# Minibinder design against an HTH hxlR-type domain-containing protein

Target sequence: MTSSTPRPAHLPRGDLFDPQCPTRRLLDRIGTKWTSMAVKVLAEASPEEVRFAELQRRMTGISQKMLSVTLQGLTRDGLVGRRVEPTVPPRVYYRLTPLGLTLEEPLAALREWAEAHMTEVDRARRRSEEEGAAD

Starting binder sequence: SDFEEAEALSRAEEEFLRKHPEYADFFDNLDDDDIWLELIEARKAGKGGRKLRRKVRRLFKRYYPEQAEAFEKFFDFVFDD

Predicted structure:
Amino acid sequence: MTSSTPRPAHLPRGDLFDPQCPTRRLLDRIGTKWTSMAVKVLAEASPEEVRFAELQRRMTGISQKMLSVTLQGLTRDGLVGRRVEPTVPPRVYYRLTPLGLTLEEPLAALREWAEAHMTEVDRARRRSEEEGAAD
Amino acid sequence: SDFEEAEALSRAEEEFLRKHPEYADFFDNLDDDDIWLELIEARKAGKGGRKLRRKVRRLFKRYYPEQAEAFEKFFDFVFDD
Repeated sequence: MTSSTPRPAHLPRGDLFDPQCPTRRLLDRIGTKWTSMAVKVLAEASPEEVRFAELQRRMTGISQKMLSVTLQGLTRDGLVGRRVEPTVPPRVYYRLTPLGLTLEEPLAALREWAEAHMTEVDRARRRSEEEGAAD
Repeated sequence: SDFEEAEALSRAEEEFLRKHPEYADFFDNLDDDDIWLELIEARKAGKGGRKLRRKVRRLFKRYYPEQAEAFEKFFDFVFDD
């Protein structure tokens, strides 16, 4: 009986090299700033529901059409729950699902990174642009 | 993409409301995303979207009967009928 050492992992087997990997699919789905803002507002209100009009007011600068598309994507992905109050006209309410609530933590971490580092990132970009112009 | 059409529709609404400021309160206070999503789908269908456009009209008449004039003018503006 021979014992063998596992081969070194010289081939990256991470999710990012598979087109169907969960990370790629998630990033494609949540790649707008509006997704992060919507999740944040809904998380702050949780467990209370938020009306569509109130969500728009808190997400300054978003149009109703853009908010509708953003919420549709989140709803289709099971991150947001939608409830219709059957008045005339109807009133629509949103909340994070339990799965959606788990998404705020990584998004908050990304926003926190941006708050800590974007000054340095912006400075580096300005230096690169100034060096290109000075040539 | 749905985001690009949402932007185009938002610009169309802004232009419409410049011409028809009397309807601004209705559009500002809509609390229903379904009408926008259906309108986006009808616009994406283009020349072949007659059934989708009829669906949007029926939905609006059912759920927003008191604002029918505003919607019909906006619908005509958006679809260039």

All structures and binding outcomes described here were computed, and none was measured.

## 1. L9D+D28L

L9D+D28L was predicted to be severely damaging, so the starting design was kept. L9, in the binder's first helix, had rested against target K65, while D28 in the second helix only grazed target Q64. The model could not place the variant reliably. Losing leucine's nonpolar contact with the lysine may have mattered, but the two replacements could not be separated.

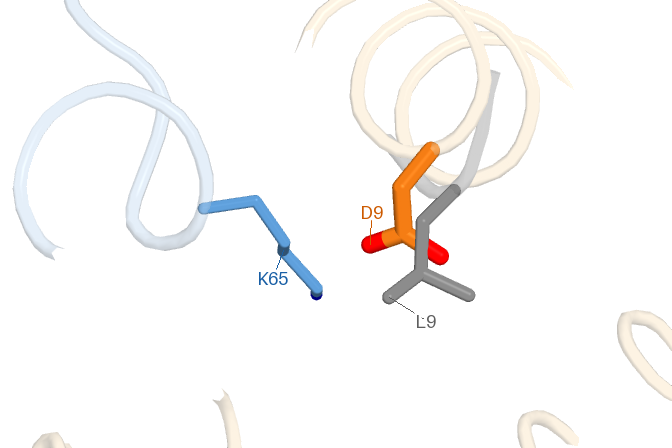
L9D beside target K65, with the old side chain in gray, the new one in orange and target residues in blue. These views use one predicted model apiece and draw its polar contacts as dashes; a bond that most other predictions lack is treated as absent in the text.

## 2. A6R+L37I

A6R+L37I was far less likely to bind than the start, by the model, and had no dependable pose. Binder A6 had sat against target K65 and M66, and L37, in the third helix, against target S68, V69 and Q72. Arginine may have brought too much bulk and positive charge near the lysine, while isoleucine's earlier branch point could have spoiled the other fit.

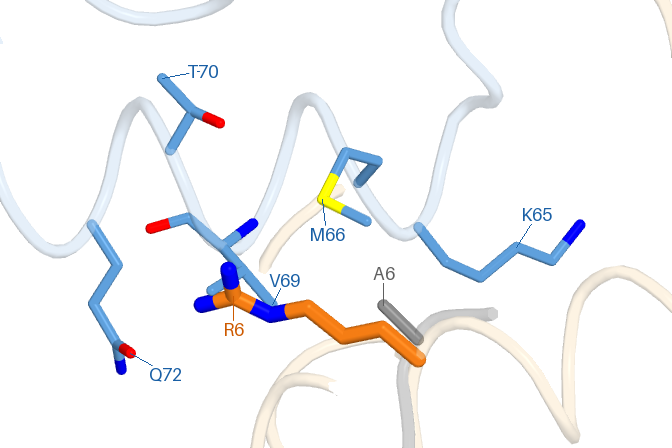
A6R near target K65, M66 and V69, with the variant superimposed on the earlier design's pose.

## 3. D33E

D33E underperformed the start in silico. At the beginning of the binder's third helix, D33 had touched target F52 and S68, formed a salt bridge with R82 and hydrogen-bonded to Y94. Glutamate kept all of this and also reached target V92.

Elsewhere, binder D31 lost its hydrogen bond to the target F52 backbone, and binder Y64 and P65 slipped off target P90 and V88, although other contacts formed. The longer side chain may have shifted the binder's seating.

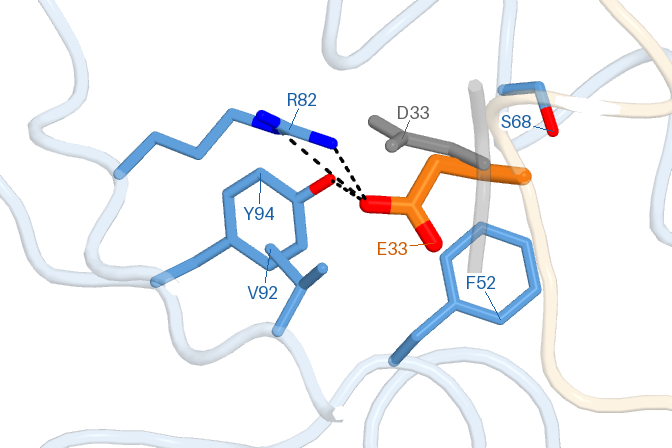
D33E among target F52, S68, R82, V92 and Y94.

## 4. N29Q+L37G

N29Q+L37G was predicted to bind more weakly than the start. Binder position 29 went from brushing target Q64 to having no stable contact. Glycine at 37 made a backbone hydrogen bond to target S68 but gave up leucine's side-chain contacts with S68, V69 and Q72. That lost surface, along with glycine's tendency to loosen helices, was a plausible cause, though it was not tested alone.

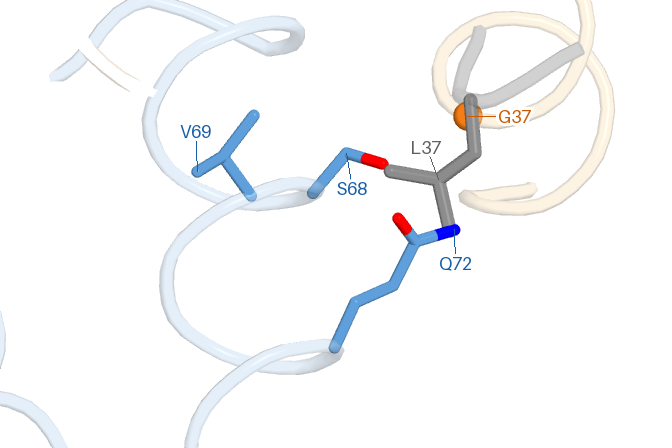
L37G opposite target S68, V69 and Q72.

## 5. N29S+I40F

N29S+I40F was predicted to diminish binding. Serine, like glutamine before it, had no lasting target contact at binder position 29. In the third helix, I40 had only skimmed target K65 and V69, whereas phenylalanine settled against V69. Binder L37 lost its own contact with that valine, suggesting that the ring displaced a neighbor instead of adding to the interface.

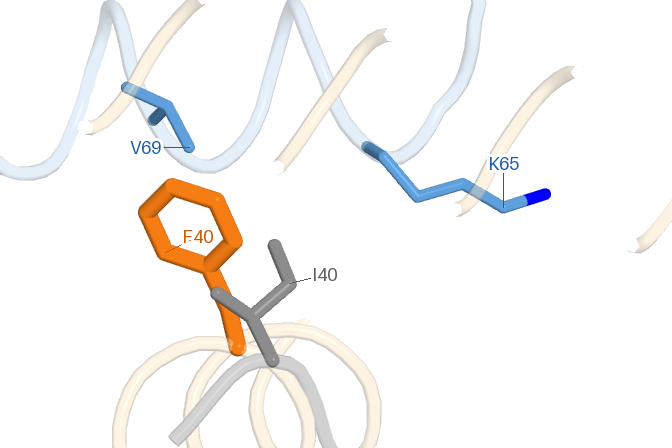
I40F near target K65 and V69.

## 6. E13W+W36F

E13W+W36F underperformed the start by a wide margin in silico, and its position on the target was uncertain. Binder E13, in the first helix, had formed a salt bridge with target K65. W36, in the third, had lain against target Q64 and K65 and hydrogen-bonded to Q64. Tryptophan lacks glutamate's charge and phenylalanine lacks the indole NH, so either replacement could have removed an important polar interaction.

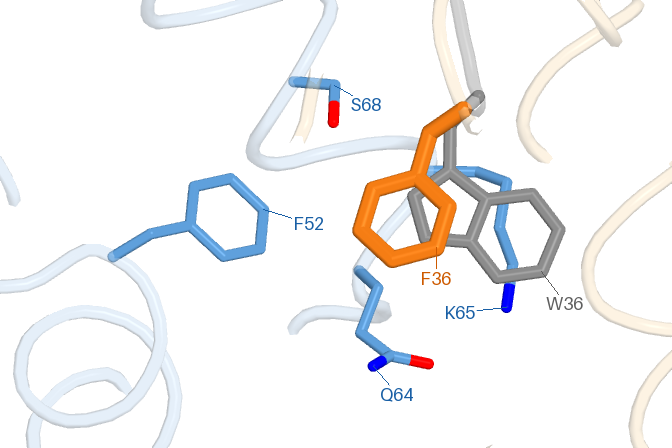
W36F with target F52, Q64, K65 and S68.

## 7. L9G+D33N

The model rated L9G+D33N much less likely to bind and found no convincing complex. Glycine removed the binder side chain that had leaned on target K65 and may have destabilized the first helix. Asparagine kept roughly the shape of binder D33 without the charge that had paired with target R82. The pairing left it unknown whether that charge mattered.

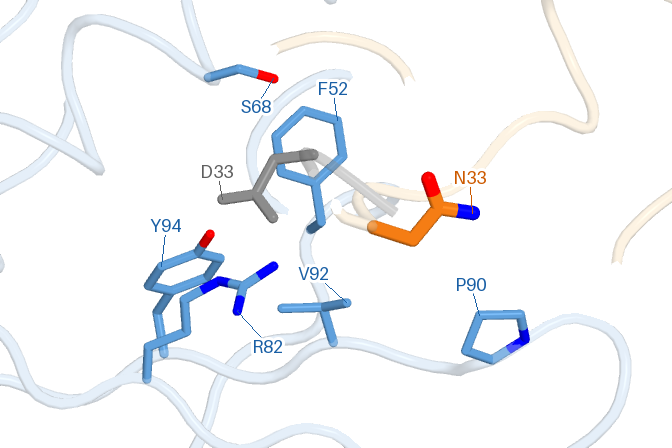
D33N among target F52, S68, R82 and Y94.

## 8. I40V

I40V was predicted to be damaging relative to the start. The smaller valine made a steadier contact with target V69 than isoleucine had. Binder A6 also reached V69, and the backbone of binder L30 hydrogen-bonded to target Q64, while binder P65 lost touch with target V88. These mostly added contacts did not explain the decline.

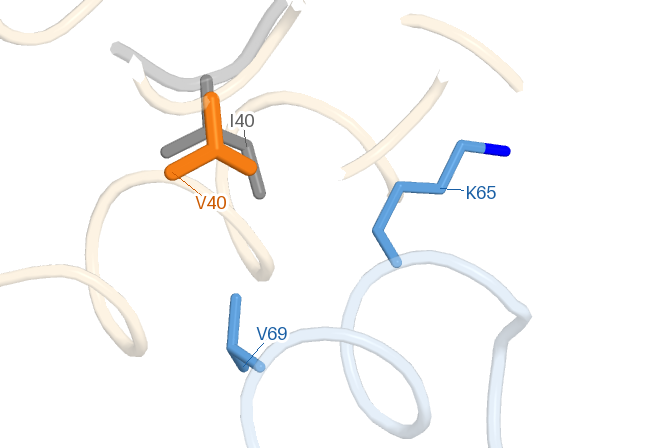
I40V beside target K65 and V69.

## 9. D28E+Y64F

D28E+Y64F was predicted to bind more weakly, leaving the start as the best design so far. Glutamate at binder position 28 stayed peripheral, just reaching target Q56 and Q64. Binder Y64, in the loop after the fourth helix, had covered target P89 and P90, but phenylalanine retained only P89. Binder E13 also lay less closely against target K65, and D31 lost its bond to the target F52 backbone, hinting at a wider shift.

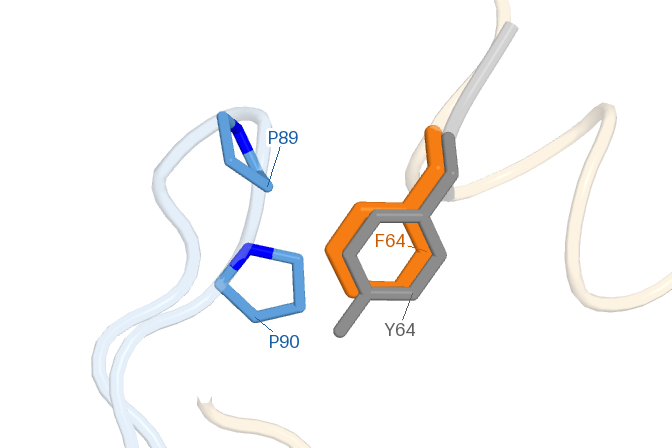
Y64F next to target P89 and P90.

## 10. A6Q+R62W

A6Q+R62W was predicted to diminish binding sharply, with no trustworthy pose. Binder R62, in the fourth helix, had made only glancing contact with target V88, while A6 lay directly against target K65 and M66. As with arginine, a longer side chain at position 6 may not have fitted, though the new tryptophan could also have contributed.

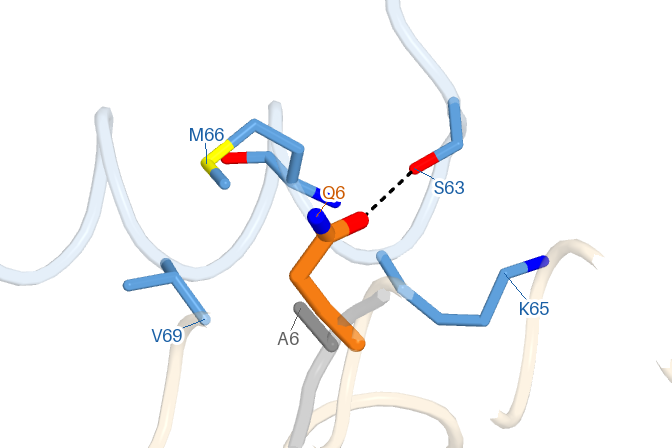
A6Q facing target S63, K65, M66 and V69.

## 11. L9Y+W36E

L9Y+W36E fell far short of the start in silico, and the model did not settle on a binding mode. Binder L9 and W36 had both flanked target K65, with W36 also bonding to Q64. Glutamate could in principle pair with the lysine, but it offers little of tryptophan's broad surface. Tyrosine, meanwhile, may have been too large for leucine's place.

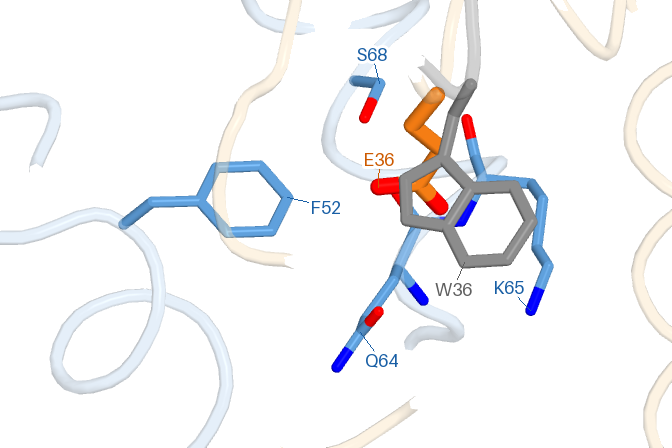
W36E near target F52, Q64, K65 and S68, with the variant overlaid on the earlier design's pose.

## 12. S10V+L37P

S10V+L37P was predicted to be highly damaging and could not be docked with confidence. Binder S10, in the first helix, had hydrogen-bonded to target S63, which a valine side chain cannot do. Proline replaced the leucine facing target S68, V69 and Q72. It has no backbone NH to donate, so it may also have bent the binder's third helix from within.

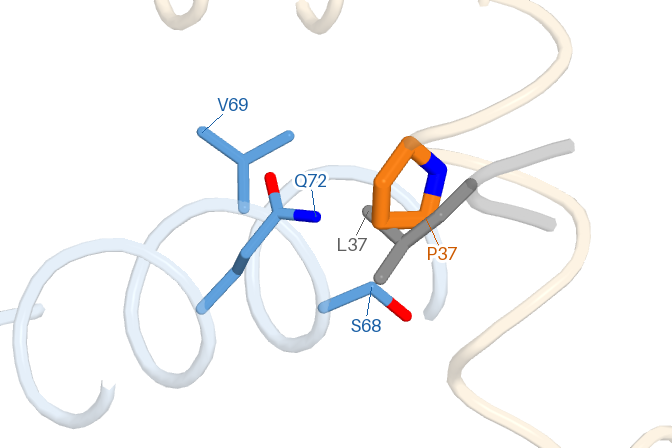
L37P opposite target S68, V69 and Q72.

## 13. L9I+E13F

L9I+E13F was far less likely to bind, by the model, and yielded no reliable interface. Both binder positions had contacted target K65. Isoleucine kept position 9 nonpolar but changed its shape, and phenylalanine could not supply the E13 salt bridge. The result resembled that of the E13W variant, consistent with a preference for an acid here, although neither test isolated it.

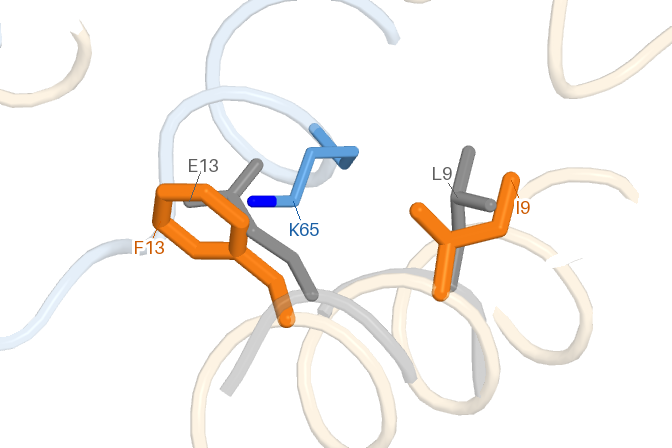
L9I and E13F around target K65.

## 14. L9F+S10A

L9F+S10A was predicted to bind much more weakly than the start, with its placement unresolved. Phenylalanine put a rigid ring where binder L9 had met target K65, and alanine removed the hydroxyl that had bonded to target S63. As in the S10V variant, the loss of a polar partner for that serine was one possible explanation.

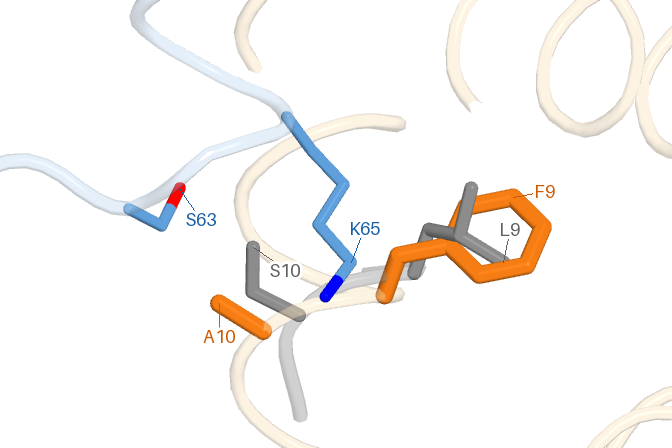
L9F and S10A beside target S63 and K65.

## 15. S10D+Y63H

S10D+Y63H outperformed the start in silico and became the best design so far. Aspartate at binder position 10 kept the hydrogen bond to target S63 and added both close contact and a salt bridge with K65. That lysine now had acidic partners in binder D10 and E13, a chemically sensible arrangement.

In the binder's fourth helix, histidine at 63 touched target P90 as tyrosine had. The gain came despite binder D31 losing its bond to the target F52 backbone and binder Y64 leaving P90. This variant alone could not divide the credit between its replacements.

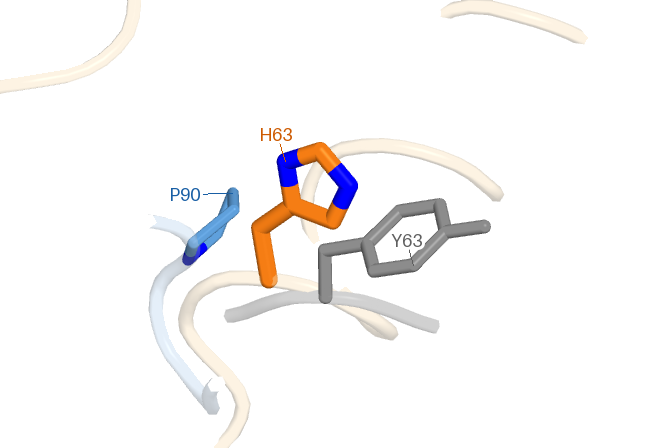
Y63H against target P90.

## 16. A6Y+D10Q

Added to the new best design, A6Y+D10Q was predicted to be strongly damaging and left the pose undetermined. Glutamine can form hydrogen bonds, but it could not keep binder D10's salt bridge with target K65. Tyrosine was another large side chain in the place of binder A6, against target K65 and M66. Crowding there would fit all the variants at position 6, though each carried a second replacement.

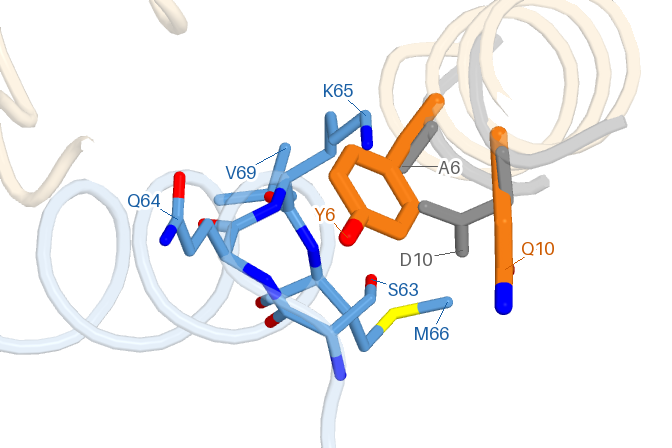
A6Y and D10Q near target S63, K65 and M66, with the variant superimposed on the earlier design's pose.

## 17. H63Y

H63Y, which restored tyrosine while keeping D10, was predicted to diminish binding, so histidine stayed. Binder H63 had touched only target P90, whereas tyrosine spread across V88, P89 and P90. At the same time, binder P65 lost target V88, and E13 lay less snugly against target K65. This single replacement showed that the model preferred histidine alongside D10, perhaps because the smaller ring let the rest of the binder sit better.

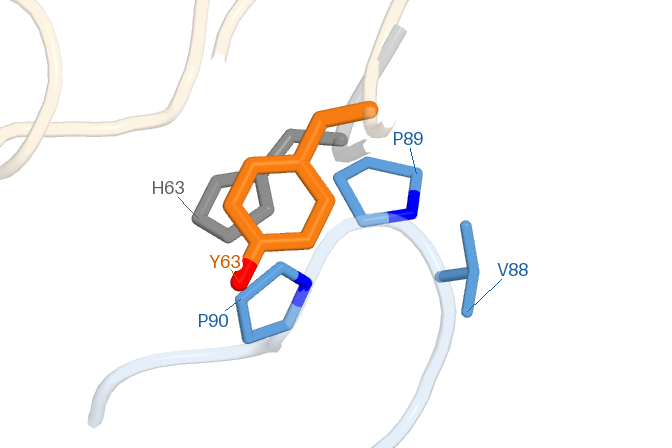
H63Y along target V88, P89 and P90.

## 18. D33P

D33P was predicted to boost binding over the best design so far and was carried forward. Proline stayed against target F52 and picked up V92, while giving up aspartate's contact with S68, salt bridge with R82 and hydrogen bond to Y94. Binder P65 also lost its contact with target V88.

Glutamate had reached V92 without benefit, so that contact alone was an unlikely explanation. Proline's compact nonpolar ring may have suited the F52 and V92 surface, and its rigidity is well accommodated at the start of a helix. Binder D34 still paired with target R82.

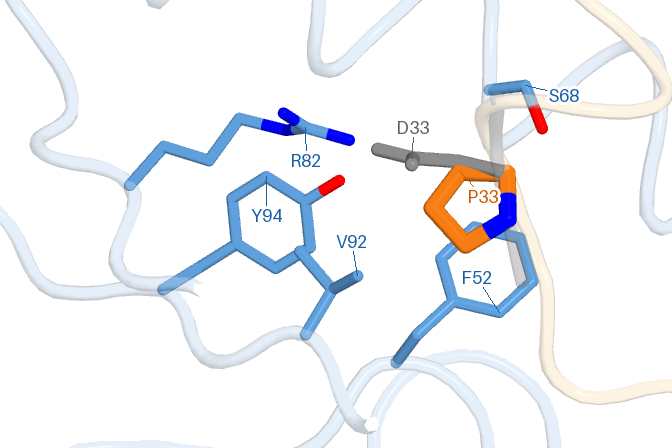
D33P among target F52, S68, R82, V92 and Y94.

## Final design

The best design overall carried S10D+D33P+Y63H. It was predicted to bind far more tightly than the start, with a confidently modelled interface.

Final binder sequence: SDFEEAEALDRAEEEFLRKHPEYADFFDNLDDPDIWLELIEARKAGKGGRKLRRKVRRLFKRHYPEQAEAFEKFFDFVFDD

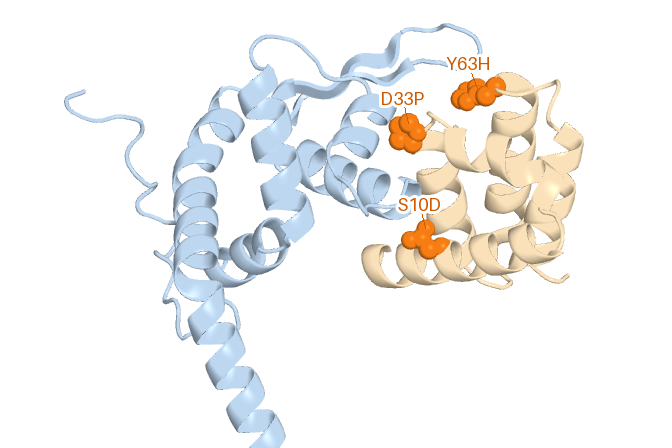
The whole final complex, with the target in pale blue, the binder in pale orange and the side chains that differ from the start as orange spheres.

## What the predictions favored for this target

The modelled interface centered on the target helix bearing Q64, K65, M66 and V69. The predictions favored surrounding K65 with acids at binder positions 10 and 13 and nonpolar surfaces from L9 and W36. Binder D10 also bonded to target S63, while W36 and the backbone of binder residues 27, 28 and 30 bonded to Q64. A small A6, together with F3 and L37, covered the nearby M66 and V69 surface. Much of the evidence for these preferences came from paired replacements, so individual requirements remained tentative.

Beside that helix, binder D31 and D34 supplied acids for target R51 and R82, and proline was favored at binder position 33, against target F52 and V92. At the target's P89 and P90 loop, histidine was preferred to tyrosine at binder position 63, with binder Y64 retained alongside.

The predictions argued against bulk at binder position 6, loss of the polar partners for target S63 and K65, and changes to binder L9, W36, L37 or I40. Extra contacts were not a dependable guide, since D33E, I40V and H63Y each added some and still underperformed in silico.